# Fitting a nanobody to a bacterial regulator

The surface this nanobody covers is a patch of helices and loops on a predicted bacterial transcriptional regulator of the COG1476 family. One stretch carries acidic side chains and another carries arginines, with leucines and a tyrosine alongside them.

Target sequence: MPRRPSTTAVPEHPVRAHRKRHRYTQAELADLSGVSRHTVMAIEQGDYAPSVHLALRIARLLGTTVEDLFGAHPDAQTTPSTDQTPGDPR

Starting nanobody: QLQLVETGGGLVKPGGSLRLSCVVSGFPVGRFLMAWVRQAPGKELEWVSSINAVLDEIYYEDSVKGRFTISTDNAKNTLYLQMSSLKPEDTAVYYCARVSYLEKTILYWGQGTQVTVSS

Predicted structure:
Amino acid sequence: MPRRPSTTAVPEHPVRAHRKRHRYTQAELADLSGVSRHTVMAIEQGDYAPSVHLALRIARLLGTTVEDLFGAHPDAQTTPSTDQTPGDPR
Amino acid sequence: QLQLVETGGGLVKPGGSLRLSCVVSGFPVGRFLMAWVRQAPGKELEWVSSINAVLDEIYYEDSVKGRFTISTDNAKNTLYLQMSSLKPEDTAVYYCARVSYLEKTILYWGQGTQVTVSS
């Protein structure tokens, strides 16, 4: 049985998937990583590329690697109104 | 069932030492932001120290730096506060807590343990 929604073109962001598996809420992950809940939401929606430092903190909190969380293949694109690359804040 | 139980308080002379312990059940102390907070008679709650055990990040209030050490034993699910060079100003009820730093709130806390520093 597939675990992904079959009706959407956008897969779940790996940060959200890993966070849910580790049973953290967005607020808990935000507090532990030292950022706002809005920042965690933006990361999970693909709207914000964290700094290397923040990415490393989130990876440690979720027991995984930065590559697993943020090295996603091309179908995890940035927002359409920006040409930023991963790790380059607006 | 969530429970935090503090022990190790008591009466001690200035310059003395105490070790506070907090045995936690209901959640793993090593996965959340944990803190010691205290309340002196007639005063507001004061955050003494906190630990993020996942990131190995520790905070101390300025007045206790170099005298107090926070730590966890994740196998025993226990939070500690080693206090040394105690001063009368450290007299308070000490609470073990799980906290939210960004919202400055105490999510869960125990019954507290009394520390009295008096000559």
């Amino acid at each position: 049985m597939p675990r992904r929604p079959s009706t959407t073109a956008v897969p779940e962001h790996p940060v959200r998937a890993h966070r849910k598996r580790h049973r953290y809420t967005q607020a808990e992950l935000a507090d532990l990583s030292g950022v706002s809940r809005h920042t965690v939401m933006a990361i999970e929606q693909g709207d914000y590329a964290p700094s290397v430092h923040l990415a490393l903190r989130i990876a440690r909190l979720l027991g995984t690697t930065v590559e697993d969380l943020f090295g996603a293949h091309p179908d995890a694109q940035t927002t359409p109104s920006t040409d930023q690359t991963p790790g380059d804040p607006r | 069932q969530l429970q935090l139980v503090e022990t190790g308080g008591g009466l001690v002379k200035p310059g003395g030492s105490l070790r506070l312990s907090c045995v936690v059940s209901g959640f793993p102390v090593g996965r959340f932001l944990m803190a010691w907070v205290r309340q002196a008679p007639g005063k507001e709650l004061e955050w003494v120290s906190s630990i993020n055990a996942v990131l190995d990040e520790i905070y101390y209030e300025d007045s206790v730096k170099g005298r107090f050490t926070i730590s966890t034993d994740n196998a025993k699910n226990t939070l500690y506060l080693q206090m040394s060079s105690l001063k009368p100003e450290d007299t308070a009820v000490y609470y073990c807590a799980r906290v939210s730093y960004l919202e400055k709130t105490i999510l869960y806390w125990g019954q507290g343990t009394q520390v009295t520093v008096s000559s």

Every structure and binding outcome here is computed, not measured. Residues are numbered sequentially along each chain, without an antibody scheme, and belong to the nanobody unless marked "target". Each mutant is built on the current lead, the best design so far, and compared with it.

## 1. R31A

R31A is a predicted loss for binding. In CDR1, R31 hydrogen-bonds to the backbone of target H22 and rests against target Y24. Alanine keeps only a backbone hydrogen bond to target Y24, which suggests that the long side chain supplies useful grip.

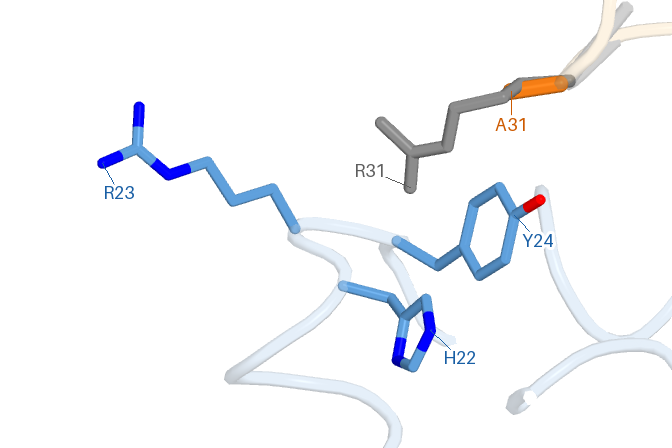
R31A beside target H22, R23 and Y24, with the old side chain gray, the new one orange and the target blue. These views use one predicted model apiece and draw its polar contacts as dashes; the description keeps to bonds found in a majority of the models.

## 2. R98P and S100T

Predicted binding strength for the R98P/S100T mutant is far lower than for the current lead. In CDR3, R98 forms a salt bridge with target E28, and S100 hydrogen-bonds to target D31. The mutant cannot be placed reliably. Proline removes the charge and may distort the loop, but neither replacement is tested separately.

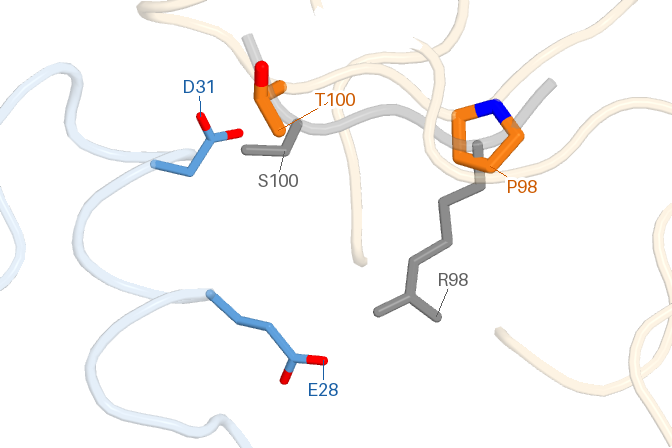
R98P and S100T near target E28 and D31.

## 3. L55V and V99I

With L55V and V99I, modelled engagement of the target wanes. In CDR2, valine touches target R57, R60 and L61 just as leucine does, but neighbouring V54 loses its backbone hydrogen bond to target R60. Position 99 only grazes target D31 either way. A small shift of CDR2 may be the cost.

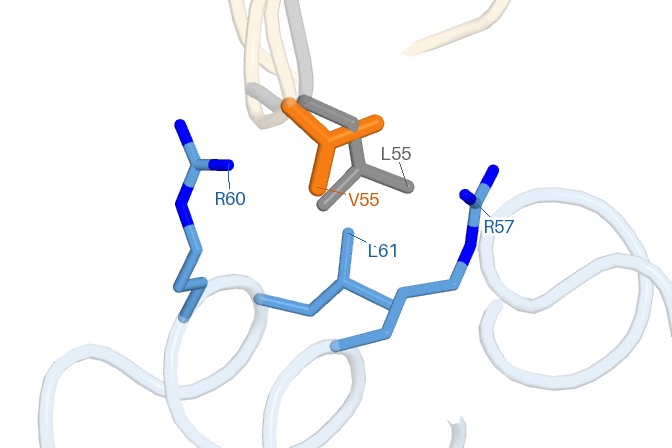
L55V with target R57, R60 and L61, the old binder laid onto the new pose.

## 4. R31L, Y101R and L102Y

Together, R31L, Y101R and L102Y are a large predicted loss for binding. In the current lead, Y101 and L102 hydrogen-bond through their backbones to target D31, and L102 lies against target D31 and V35. No dependable pose emerges, so disturbance here cannot be separated from the loss of R31.

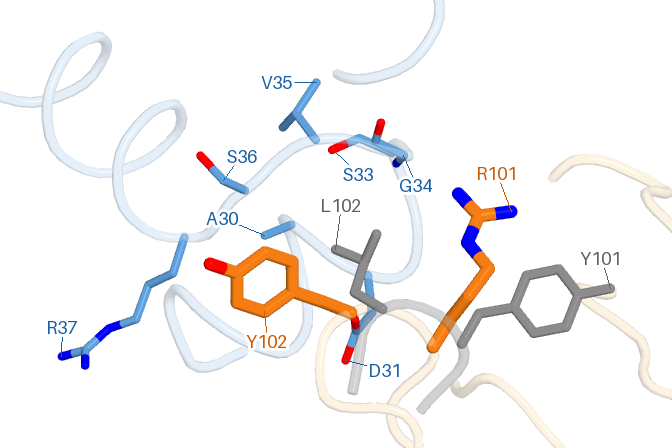
Y101R and L102Y near target D31, G34, V35 and their neighbours.

## 5. R31N, L33I and L55Y

Computed binding for R31N/L33I/L55Y is much weaker than for the current lead. N31 holds target Y24 but loses the bond to target H22. Y55 gains a hydrogen bond to the backbone of target R57 while giving up target L61. New packing, of I33 on target D31 and L102 on target A30, apparently cannot compensate.

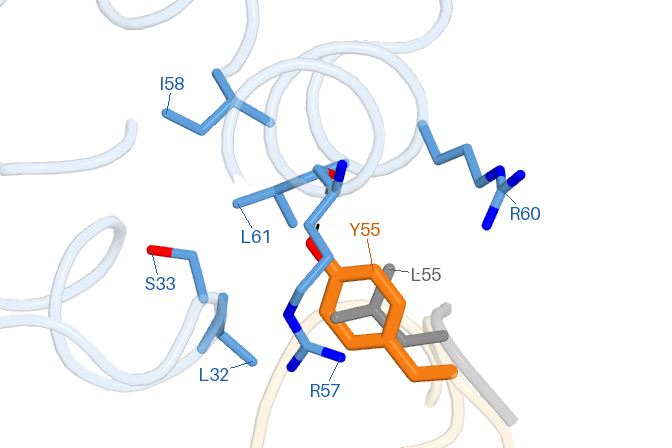
L55Y among target residues including R57, R60 and L61.

## 6. V54L

With V54L, predicted engagement stays about the same. Leucine preserves the backbone hydrogen bond to target R60 and the contact with target L61, so there seems to be room for it. R31 trades its bond to the target H22 backbone for bonds to target H22, Y24 and the L61 backbone. The starting design remains the current lead.

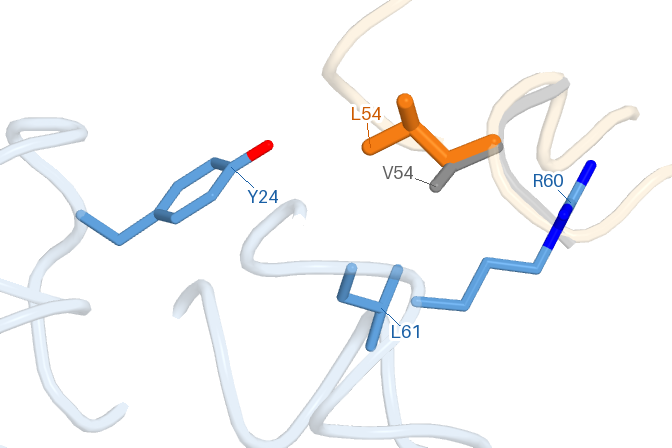
V54L beside target Y24, R60 and L61.

## 7. L55V and Y101H

L55V with Y101H is a predicted loss for binding. H101 keeps the backbone bond to target D31. V55 takes over the backbone bond to target R60 from V54, but no longer reaches target R57. Both mutants carrying L55V fall behind, hinting that leucine's length helps, though neither isolates it.

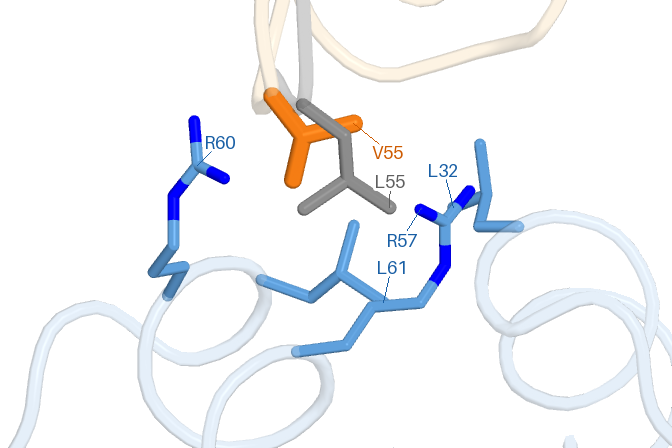
L55V beside target L32, R57, R60 and L61.

## 8. R31D, F32V and V99R

Expected binding for R31D/F32V/V99R falls far below that of the current lead, and its pose is uncertain. Plausible costs include reversing the charge at position 31 and removing the F32 ring, which lies against target Y24 and E28.

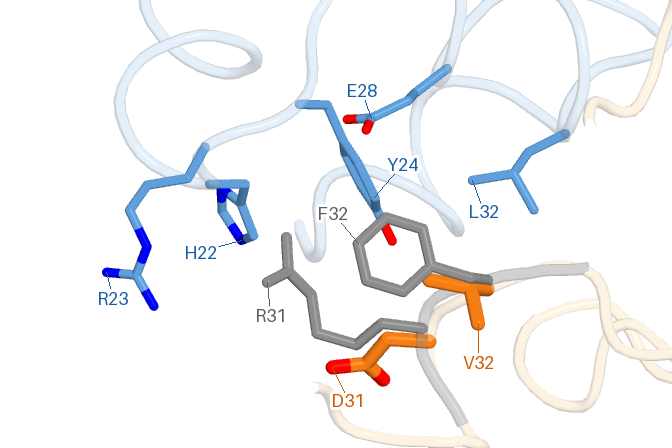
R31D and F32V overlaid on the earlier pose, near target H22, Y24, E28 and L32.

## 9. L33S

With L33S, modelled engagement intensifies, and this mutant becomes the current lead. Leucine and serine at this CDR1 position both merely brush target D31 and L32, so the contacts do not explain the gain.

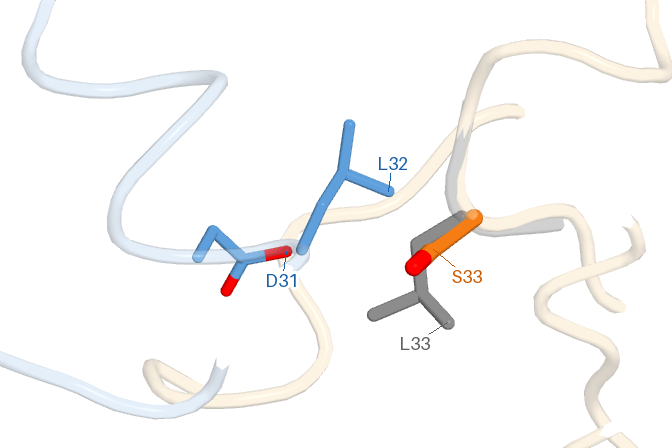
L33S beside target D31 and L32.

## 10. R31L and V99E

R31L with V99E is a large predicted loss for binding, leaving no trustworthy pose. Leucine cannot make arginine's side-chain hydrogen bond to target H22, and glutamate may bring negative charge too near target D31. Either could contribute.

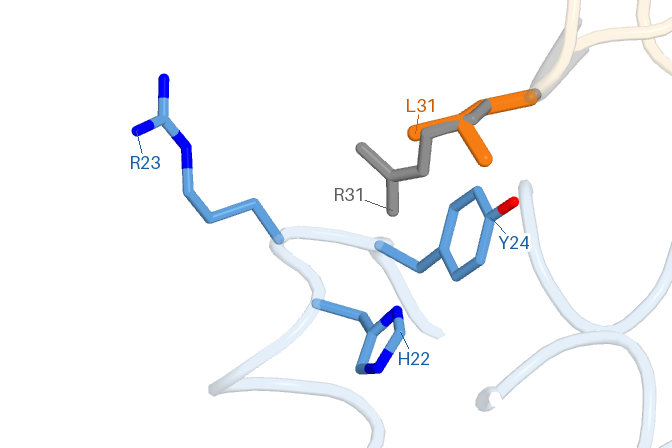
R31L overlaid on the earlier pose, near target H22, R23 and Y24.

## 11. N52L

Predicted binding strength for N52L is far lower than for the current lead. N52 in CDR2 hydrogen-bonds to the backbone of target L32, which a leucine side chain cannot do. The mutant has no reliable placement, suggesting that the bond matters in this sequence background.

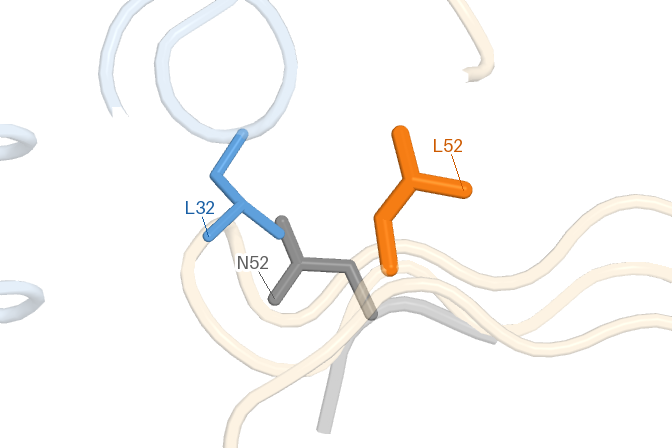
N52L overlaid on the earlier pose, beside target L32.

## 12. R98H and E103Y

With R98H and E103Y, computed engagement wanes sharply. Histidine, shorter and mostly neutral, loses the salt bridge to target E28, while position 103 stays at the fringe of target D31. N52 also loses its bond to target L32, and contacts with target R60 rearrange. New Y101 packing on target D31 and L32 seems too little to offset this.

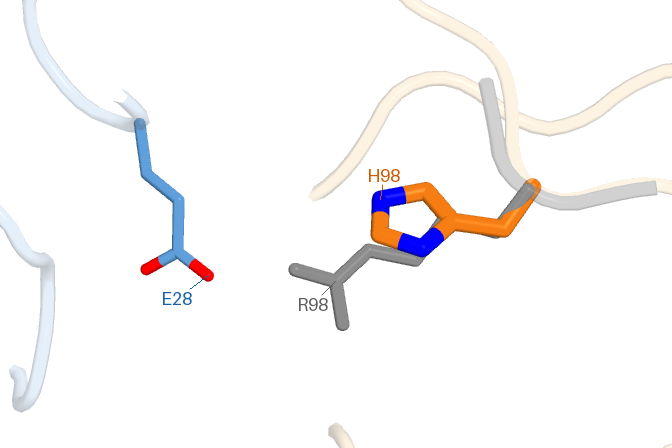
R98H beside target E28.

## 13. R31S, L55D and S100D

The combination of R31S, L55D and S100D is a heavy predicted loss for binding. Without a credible pose, the causes are guesses: serine lacks arginine's reach toward target H22, D55 is a poor partner for hydrophobic target L61, and D100 may repel target D31.

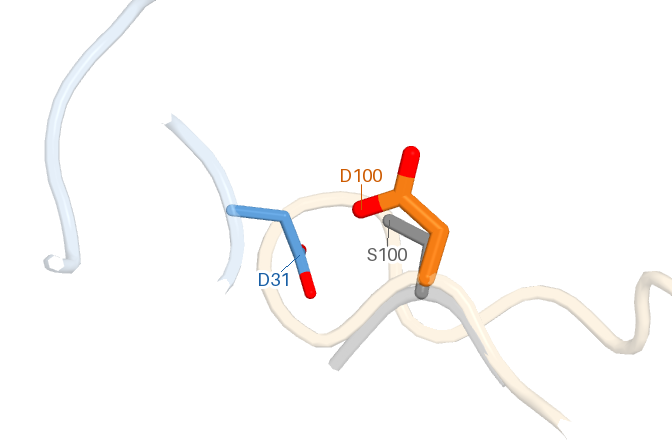
S100D overlaid on the earlier pose, beside target D31.

## 14. S100R

Modelled binding for S100R is much weaker than for the current lead, with no convincing pose. Arginine might look like a natural partner for target D31, but serine already hydrogen-bonds to it. The site probably lacks room for a long side chain, even one of complementary charge.

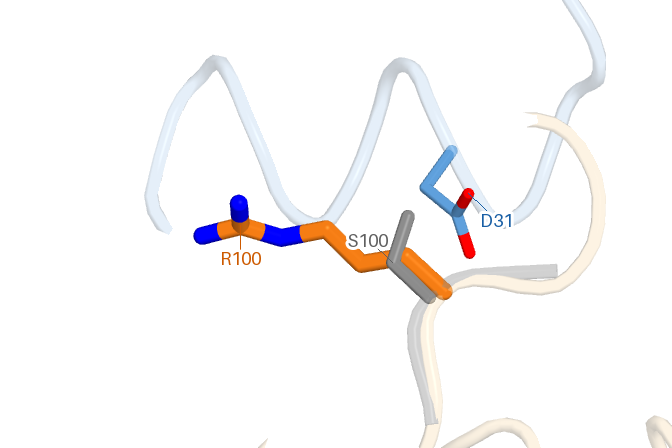
S100R overlaid on the earlier pose, beside target D31.

## 15. L55T and E103H

With L55T and E103H, predicted engagement drops steeply and the pose is unresolved. L55 nestles against target R57, R60 and L61, whereas E103 hardly meets the target. The small, polar threonine is therefore the likelier cause, though it is not tested alone.

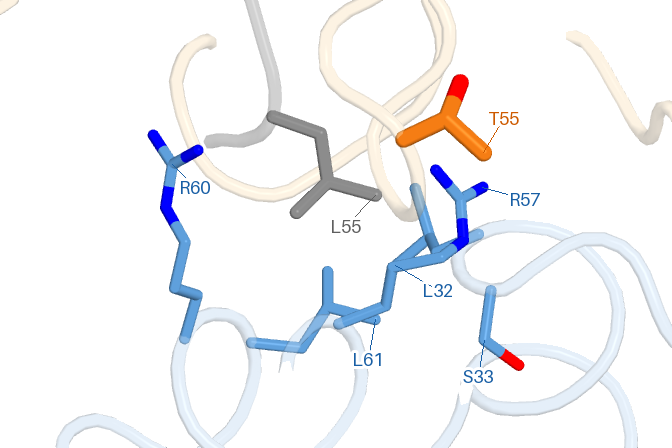
L55T overlaid on the earlier pose, near target R57, R60 and L61.

## 16. P28T and V29A

P28T with V29A is a predicted gain for binding, and both join L33S in the current lead. Neither CDR1 position makes steady target contact before or after, so the contacts offer no explanation. An effect on loop shape or flexibility is possible.

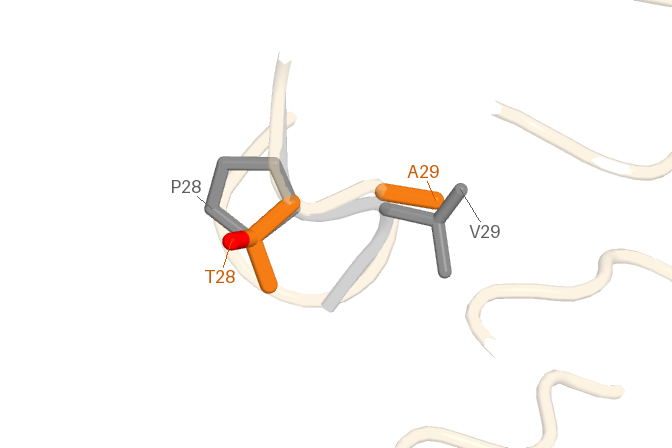
P28T and V29A, the old binder laid onto the new pose, with no target residue close enough to draw.

## 17. N52L

Expected binding for N52L is far lower than for the updated current lead. Again the side chain that bonds to the target L32 backbone is gone, and no reliable pose results. T28 and A29 evidently do not make leucine acceptable here by themselves.

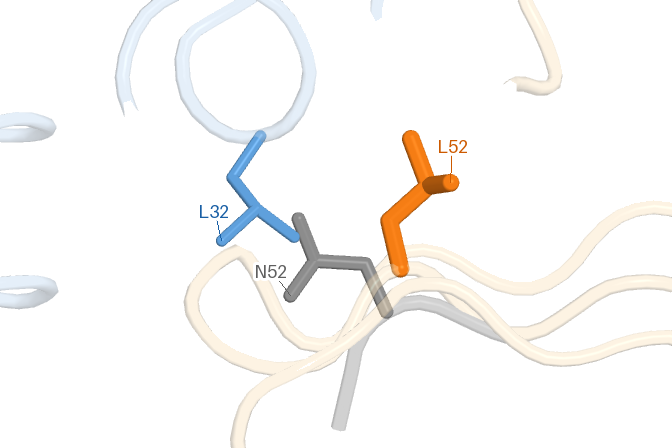
N52L and target L32, with the mutant laid onto the earlier pose.

## 18. S33L, N52L and T105S

With S33L, N52L and T105S, predicted engagement intensifies, making this the current lead. L52 packs against target L32 in place of the old hydrogen bond, and the restored L33 grazes the same residue. R31 now leans on target H22 instead of bonding to its backbone, and gains hydrogen bonds to target Y24 and the target L61 backbone. V54 loses its bond to target R60.

Perhaps L52 needs L33 beside it to form a shared hydrophobic patch. Position 105 makes no steady target contact either way, but a contribution from T105S cannot be excluded.

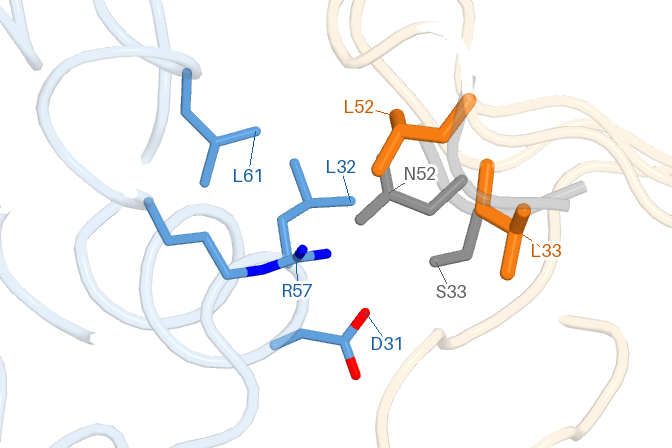
N52L and S33L near target D31, L32, R57 and L61.

## What this target wants from a binder

Mutant 18 is the best design overall, predicted to bind far better than the start, with a confidently modelled interface. It carries P28T, V29A, N52L and T105S, with position 33 back at leucine.

Final nanobody: QLQLVETGGGLVKPGGSLRLSCVVSGFTAGRFLMAWVRQAPGKELEWVSSILAVLDEIYYEDSVKGRFTISTDNAKNTLYLQMSSLKPEDTAVYYCARVSYLEKSILYWGQGTQVTVSS

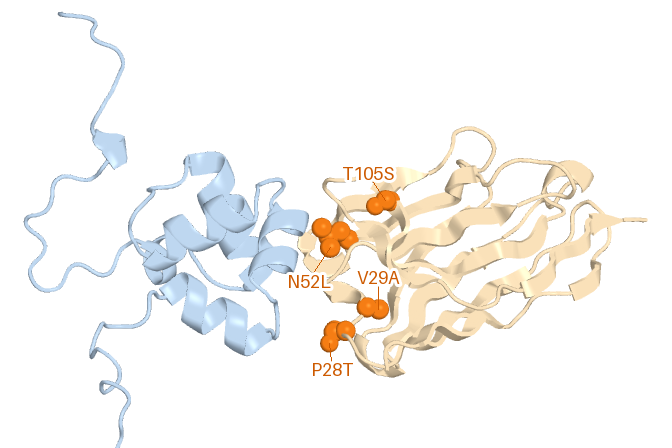
The final complex, with the target pale blue, the binder pale orange and side chains that differ from the start as orange spheres.

Against the acidic stretch, the predictions favor arginine at 98 for target E28 and a small hydrogen-bonding serine at 100 for target D31, which the backbones of Y101 and L102 also hold. Around target Y24, they favor the long, hydrogen-bonding R31 with aromatic F32 beside it. On the basic stretch, hydrophobic L55 covers target R57, R60 and L61, while the nanobody's E57 forms a salt bridge with target R57.

Positions 33 and 52 are best considered together: asparagine at 52 suits the designs with S33, while leucine succeeds only in the mutant that also has L33 and S105. The predictions argue against trimming R31 or putting a bulky residue at 100. Replacing R98, or making position 55 shorter, polar or aromatic, also looks costly, although that evidence comes only from combined replacements.